# A nanobody against ribonuclease VapC, substitution by substitution

Our target was ribonuclease VapC from a Micrarchaeota archaeon: MVLVDTSTVIDIGRGKKTAAQTVERAAAGGAPKVSAITLFELASSPRGFDEKTRRMLEAFAIVELSSEAAVEAGAAYRTLRSAGQDISALDSLIAGTALCTNEPLATANARHFQRIPNLRVITY

Our starting binder was this nanobody: QVQLQESGGGLVQAGGSLRLSCAGSGRTSSLDAMAWFRQAPGKEREFVSSIFFESGRTVYRDSVKGRFTIARDNAANAVYLQMNSLKPEDTAVYYCAASEDFFLFAYWGQGTQVTVSS

Here is the predicted structure of the unmutated complex.
Amino acid sequence: MVLVDTSTVIDIGRGKKTAAQTVERAAAGGAPKVSAITLFELASSPRGFDEKTRRMLEAFAIVELSSEAAVEAGAAYRTLRSAGQDISALDSLIAGTALCTNEPLATANARHFQRIPNLRVITY
Amino acid sequence: QVQLQESGGGLVQAGGSLRLSCAGSGRTSSLDAMAWFRQAPGKEREFVSSIFFESGRTVYRDSVKGRFTIARDNAANAVYLQMNSLKPEDTAVYYCAASEDFFLFAYWGQGTQVTVSS
């Protein structure tokens, strides 16, 4: 039970073994999860959503953005911005999804997420 | 170099069962996952199931959950796919794949045909 962010998907796709190993160990008997927000980021990138990454993600469970997760994301976004911390709207939506499902978030960019209250962050 | 060889395909009536085998040979000690994919005529290849060697974790495509079981024989560099309650839509060429990076499947077999008649 682990949600991966876009940076982690990219790292696994580039063959970074520490990222893949960390996610495999955190999955704990289920498919690792990826947000539909990450699919948007991959599809909108200049490189596009390539076949290798699509094939890799077939072993992941896609998590849709719920209204509850959107509200959690908005609260996290407001909290960090009020504290003078930058967070993108897309990162806040991924964080809101992890909070709503009560799952840890695996990321290459722990500093973006570690200030969000109650969010468990796994880094590698 | 890793070589993969599938076997066990064939023709079966709907509701029947088949067991696919995939034997790995060559430099298999670095493998950490194996998987089954399938491709029906005119369709894209799709994931069916995977097994991760260190944890024993298994993953299934939703449409096969409860009907298919992937298992590893540790004594013989092999994985099996037990396919029960087969449906015509399971008709495809089934490919074995292997990974040294958990999720990136670099090694592929030549495939074995499964045909489910109604």

Residues are numbered sequentially along each chain, rather than by an antibody convention. Every structure and change in binding here came from computation, and none was measured.

Let's begin with the site. The target presented a mostly helical surface, with the hydrophobic residues I12, A20, V23, M56 and F60 joined by P32 from a loop. Charged target residues accompanied them, including E24, R25, K52, R55 and E58.

The starting nanobody set F102, F103 and L104 of its CDR3 loop against this surface. Its CDR2 loop met target E24 through F52, S55 and R57, while framework residues F37, F47 and W108 lay along the helix bearing target R55 and E58.

## 1. L104Y

We began in CDR3, where L104 rested against target G13, K52 and M56. The substitution put tyrosine in its place.

This design was predicted to bind worse than the start, and the model could not place it confidently. The larger ring may have been hard to accommodate in the loop as it then stood, but there were no reliable contacts to check.

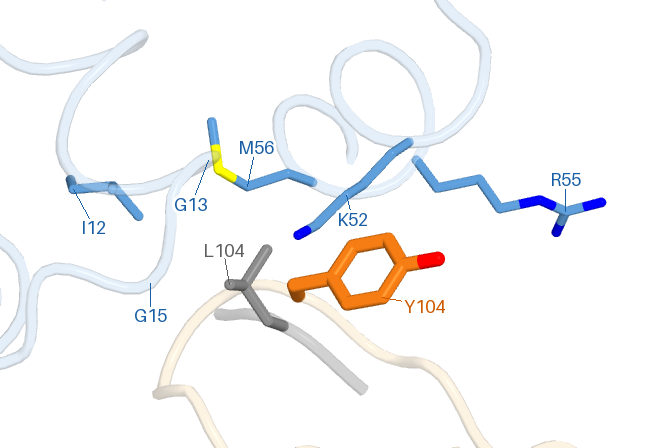
L104Y near target G13, K52 and M56, with the old side chain gray, the new one orange and target residues blue. The close-ups each come from a single predicted structure, whose polar contacts are dashed; the text goes by what most predictions agree on, which may be fewer bonds.

## 2. V59Y

Over in CDR2, the binder's V59 touched target A59. Here a small, branched side chain was exchanged for tyrosine.

The variant underperformed the starting design in silico. No dependable binding arrangement emerged, so crowding by the ring is only a possible explanation. Valine stayed.

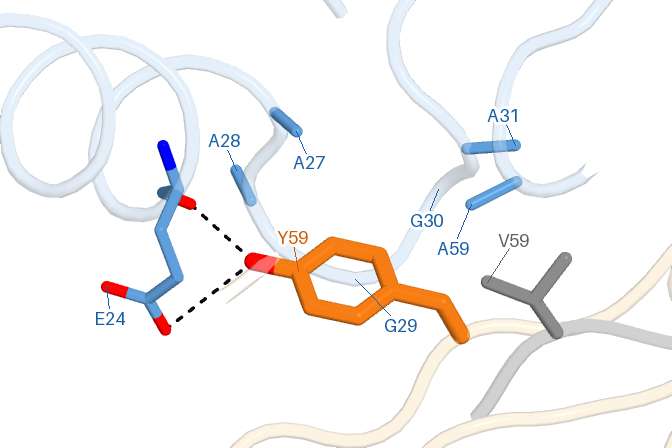
V59Y beside target A59 and the stretch from A27 to A31.

## 3. S55P

Nearby, the binder's S55 made a hydrogen bond to target E24. This design replaced it with proline.

The substitution was predicted to impair binding, and it left the complex's geometry uncertain. Proline has neither a hydroxyl nor a backbone NH to offer a carboxylate, and it restricts loop shape. Either effect could have mattered.

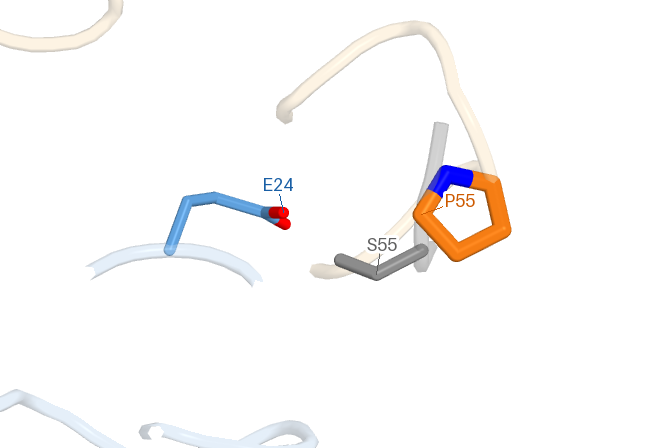
S55P shown with target E24.

## 4. D32F

In CDR1, D32 had no consistent contact with the target. Phenylalanine there traded a negative charge for a hydrophobic ring.

By the model, this design was far less likely to bind than the start. It had no reliable pose, so contacts could not explain the loss. Perhaps the aspartate supported the binding loops indirectly.

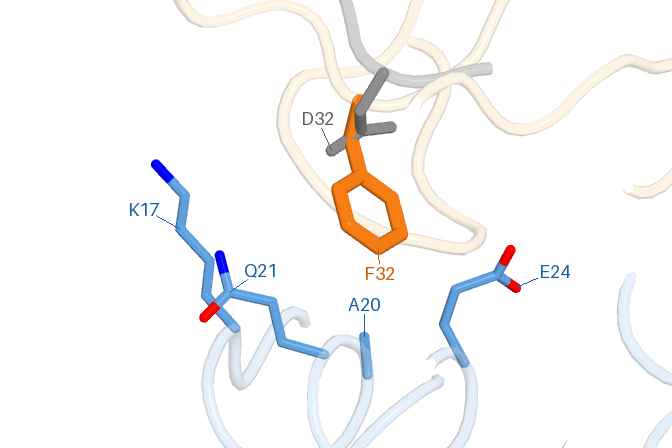
D32F with target K17, A20, Q21 and E24.

## 5. L104F

Back in CDR3, L104 still lay against target G13, K52 and M56. This time it became phenylalanine.

The design underperformed in silico, again without a convincing placement, and the start remained the best design so far. Since phenylalanine and tyrosine both lost to leucine in this sequence, their shared ring was a likelier culprit than tyrosine's hydroxyl.

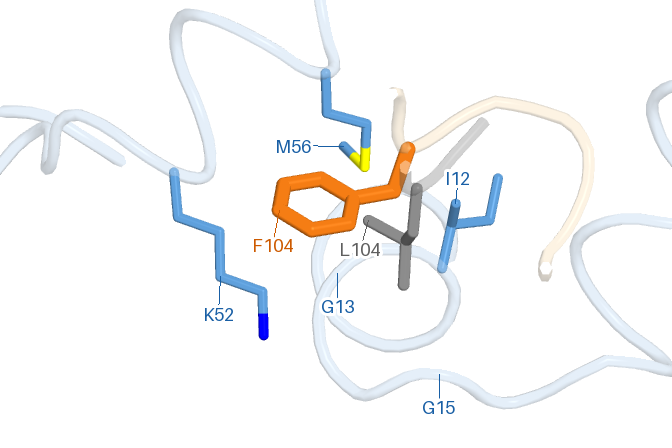
L104F among target I12, G13, G15, K52 and M56.

## 6. F102H

In the same loop, F102 leaned on target A20, Q21 and E24. Histidine brought a smaller, more polar ring.

This substitution was predicted to improve binding, and it was carried forward in the new best design so far.

H102 touched the same target residues, but contacts shifted elsewhere. Binder F37 moved from target R55 to E58, binder R45 gained a salt bridge to that glutamate, and binder R57 reached target A28. Meanwhile, binder F47 lost its backbone hydrogen bond to target E58, and binder E54 lost its salt bridge to target R25. Histidine may have suited this partly polar patch and let the nanobody settle differently.

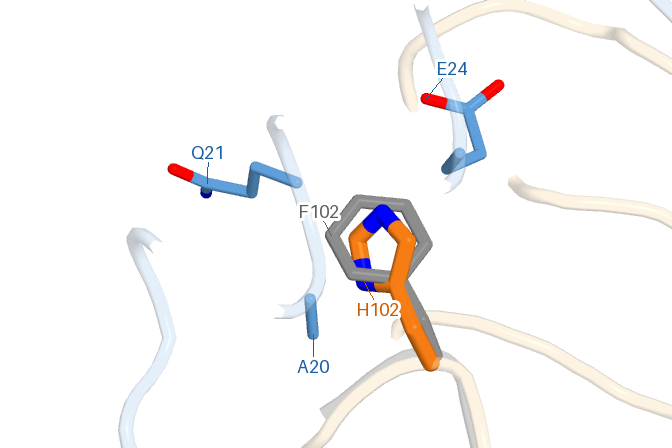
F102H against target A20, Q21 and E24.

## 7. L104Y

With H102 in place, tyrosine was again substituted for the binder's L104, which contacted target G13, K52 and M56.

The design was predicted to bind far better, making F102H+L104Y the best design so far and the basis for what followed.

Y104 lay against target K52, R55 and M56, whose long side chains can make good partners for an aromatic face. Binder R57 shifted from target A28 and G29 to R25, and binder H102 let go of target Q21.

Recall that this very substitution had underperformed in design 1. The only difference was position 102, so the benefit depended on histidine there, perhaps because its smaller ring let CDR3 seat the tyrosine.

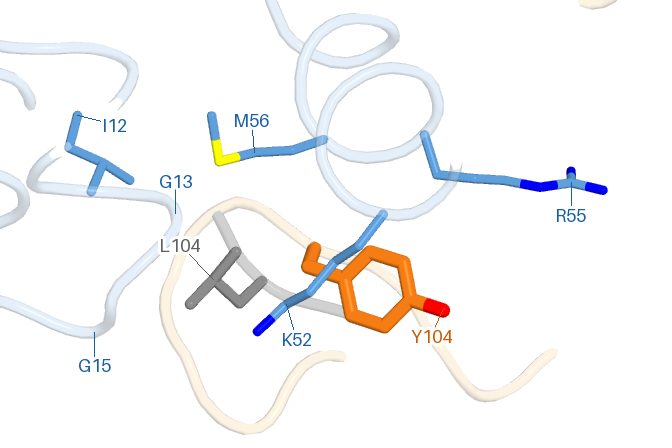
L104Y in the H102 background, beside target K52, R55 and M56.

## 8. R57D

In CDR2, R57 touched target E24 and R25 and formed a salt bridge with the glutamate. Aspartate shortened the side chain and reversed its charge.

Binding was predicted to be far worse than for F102H+L104Y, and the model found no trustworthy pose. The likely reason was electrostatic, since an attraction to target E24 would have become a repulsion.

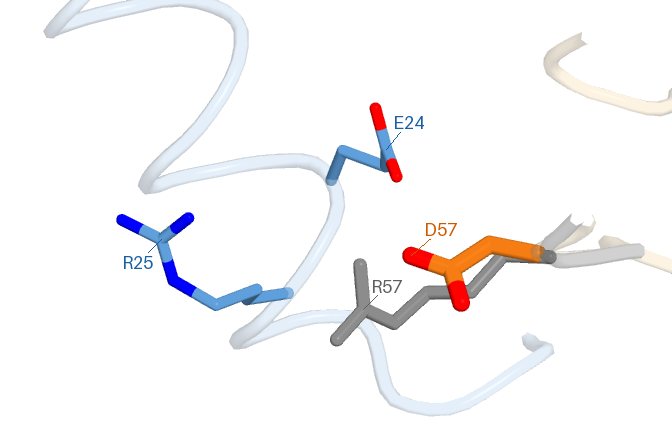
R57D laid onto the earlier design's pose, with target E24 and R25.

## 9. D101N

The binder's D101, in CDR3, by now formed a salt bridge with target K52. Asparagine kept roughly the same shape without the charge.

The variant underperformed the best design so far in silico. N101 only grazed target I12, G15 and A20, and the salt bridge was gone. That suggested charge was what made aspartate useful here.

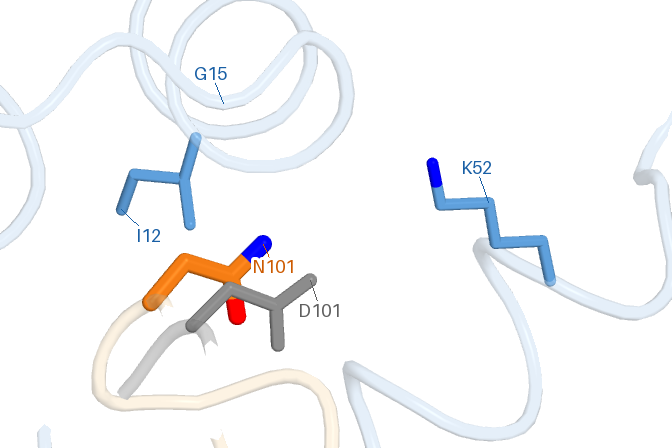
D101N with target I12, G15 and K52.

## 10. F103L

Also in CDR3, F103 nestled among target I12, A20, V23, P32 and F60. It was changed to leucine, another hydrophobic residue.

This substitution was predicted to impair binding greatly, and the nanobody's position became uncertain. Hydrophobicity alone was apparently insufficient, as leucine probably could not fill the space that the ring had occupied.

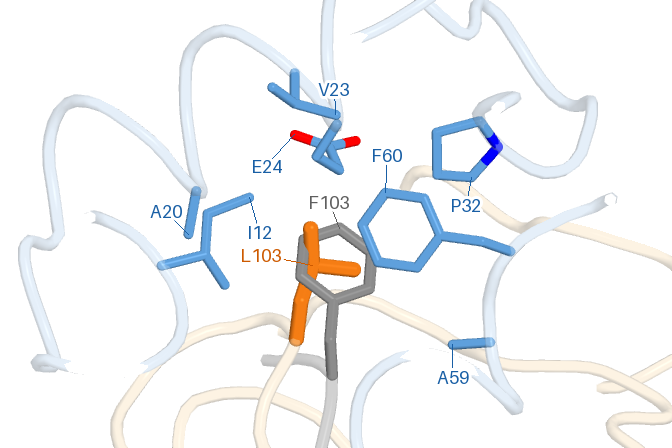
F103L amid target I12, A20, V23, P32 and F60.

## 11. Y104N

Next door, the binder's Y104 spanned target K52, R55 and M56. Asparagine replaced its ring with a short amide.

The model rated this design less likely to bind than the best design so far. N104 kept the contact with target M56 and hydrogen-bonded to the backbone of target I12, while binder H102 regained target Q21. Those gains seemingly did not repay the lost packing against target K52 and R55.

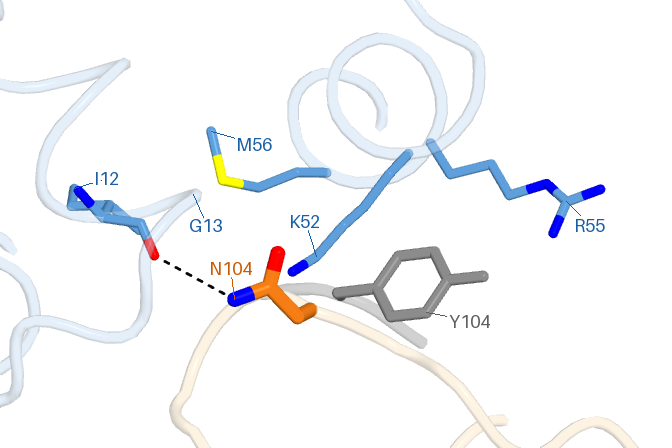
Y104N near target I12, K52, R55 and M56.

## 12. F103W

We returned to the binder's F103 and its target partners I12, A20, V23, P32 and F60. The replacement was the larger aromatic, tryptophan.

Predicted binding was about the same, so phenylalanine was retained.

W103 kept those partners, added target E24 and A59, and hydrogen-bonded to the backbone of target A20. In the framework, F47 and Y60 picked up target A31, and K65 bonded to the backbone of target G29, which binder V59 no longer touched. The pocket appeared to have room for a bigger ring, but notice that extra contacts brought no predicted advantage.

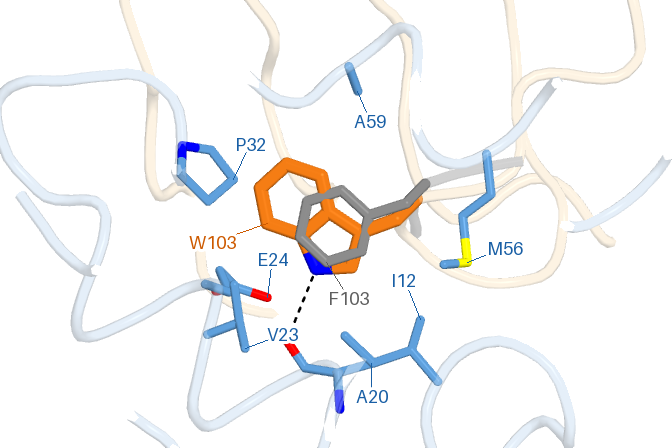
F103W among target I12, A20, V23, E24, P32 and A59.

## 13. F103N

The same binder residue, F103, sitting in its hydrophobic pocket on the target, now became asparagine.

In silico, the design underperformed by a wide margin and yielded no credible pose. A small polar amide would probably leave the pocket underfilled and be costly to bury. Together with leucine and tryptophan, it pointed to a preference for a large aromatic side chain.

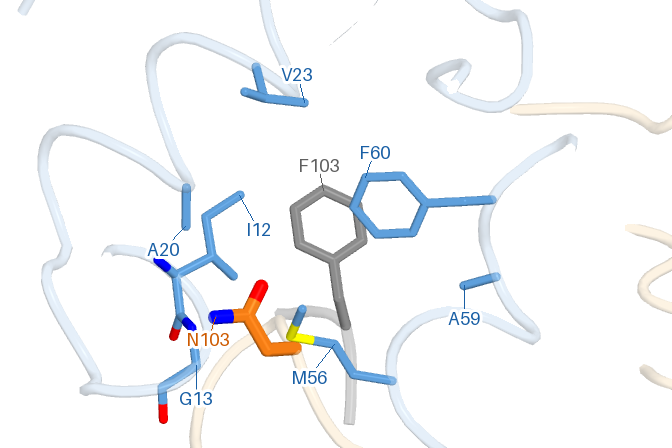
F103N laid onto the earlier design's pose, with target I12, A20, V23, M56 and F60.

## 14. F52Y

In CDR2, F52 rested on target E24. Tyrosine added just a hydroxyl.

This design was predicted to bind worse than the best design so far. Y52 still touched target E24, and the contact changes appeared in CDR3. Binder Y104 and the backbone of binder F105 gained hydrogen bonds to target R55, while Y104 lost target M56. That lost packing may have mattered, though the local contacts offered no explanation.

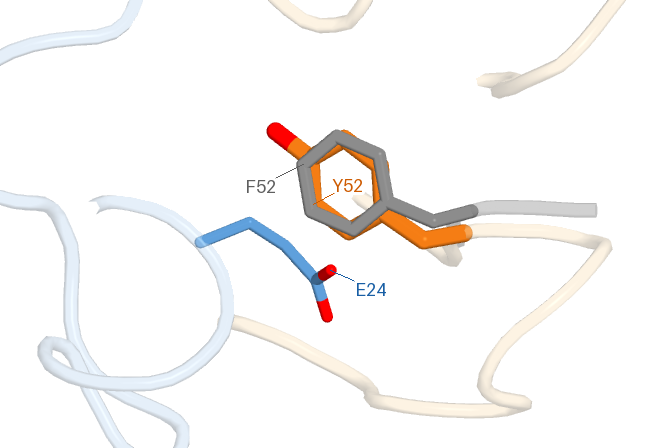
F52Y next to target E24.

## 15. H102Y

In the best design so far, the binder's H102 touched target A20 and E24 and had also acquired a hydrogen bond to that glutamate. It was exchanged for tyrosine.

The result was less likely to bind, by the model. Y102 contacted target A20, Q21 and E24, but its hydrogen bond went to Q21. Binder R57 regained target A28, and the backbone of binder E100 bonded to target K17. Histidine had now outperformed both phenylalanine and tyrosine in silico, suggesting that a compact polar ring fitted best beside target E24.

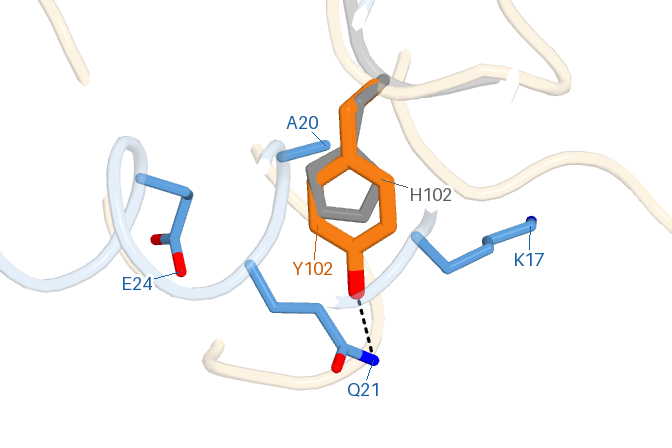
H102Y with target K17, A20, Q21 and E24.

## 16. S55G

In CDR2, S55 still hydrogen-bonded to target E24. Glycine removed its side chain altogether.

The design was predicted to bind far worse. G55 made no lasting target contact, binder H102 also lost its hydrogen bond to target E24, and binder R57 sat close to the like charge of target R25. Since proline had underperformed here too, the serine hydroxyl plausibly helped organize the whole network around the glutamate.

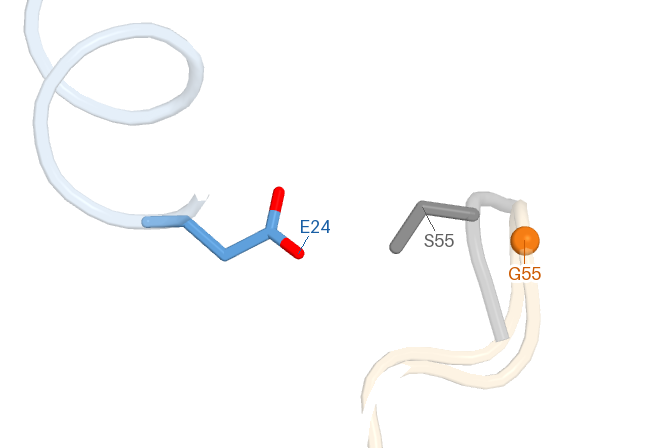
S55G alongside target E24.

## What this target wants from a binder

The best design overall was design 7, carrying F102H+L104Y: QVQLQESGGGLVQAGGSLRLSCAGSGRTSSLDAMAWFRQAPGKEREFVSSIFFESGRTVYRDSVKGRFTIARDNAANAVYLQMNSLKPEDTAVYYCAASEDHFYFAYWGQGTQVTVSS

It was predicted to bind far better than the start, although confidence in its modelled interface was only moderate.

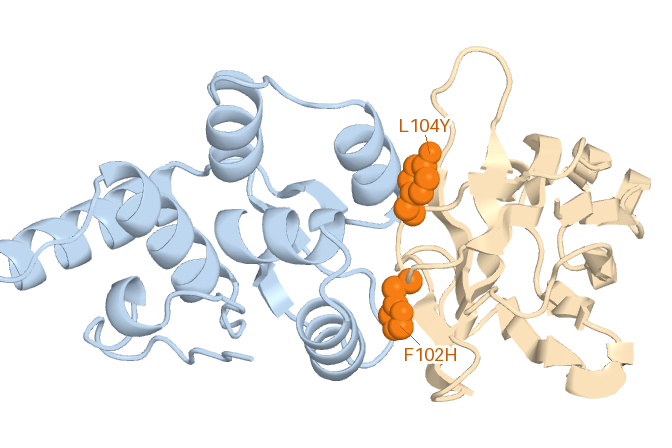
The whole final complex, with the target pale blue, the binder pale orange and the F102H+L104Y side chains as orange spheres.

So what should we take away? In CDR3, the predictions favored a large aromatic at 103, either phenylalanine or tryptophan, in the pocket formed by target I12, A20, V23, P32 and F60. They favored histidine at 102 and, with that histidine present, tyrosine at 104 across target K52, R55 and M56. Aspartate at 101 supplied a negative partner for target K52.

In CDR2, they favored surrounding target E24 with phenylalanine at 52, a serine hydroxyl at 55 and a positive arginine at 57. Framework residues F37 and R45 met target E58, though neither was varied.

The predictions argued against a smaller, nonaromatic side chain at binder position 103, a negative charge at 57, losing the serine at 55, neutralizing 101, or adding a hydroxyl at 52. In the starting sequence, they also disfavored bulky rings at 32, 59 and 104. Position 104 showed how conditional such advice can be, because the same tyrosine was predicted to impair binding with F102 and to improve it greatly with H102.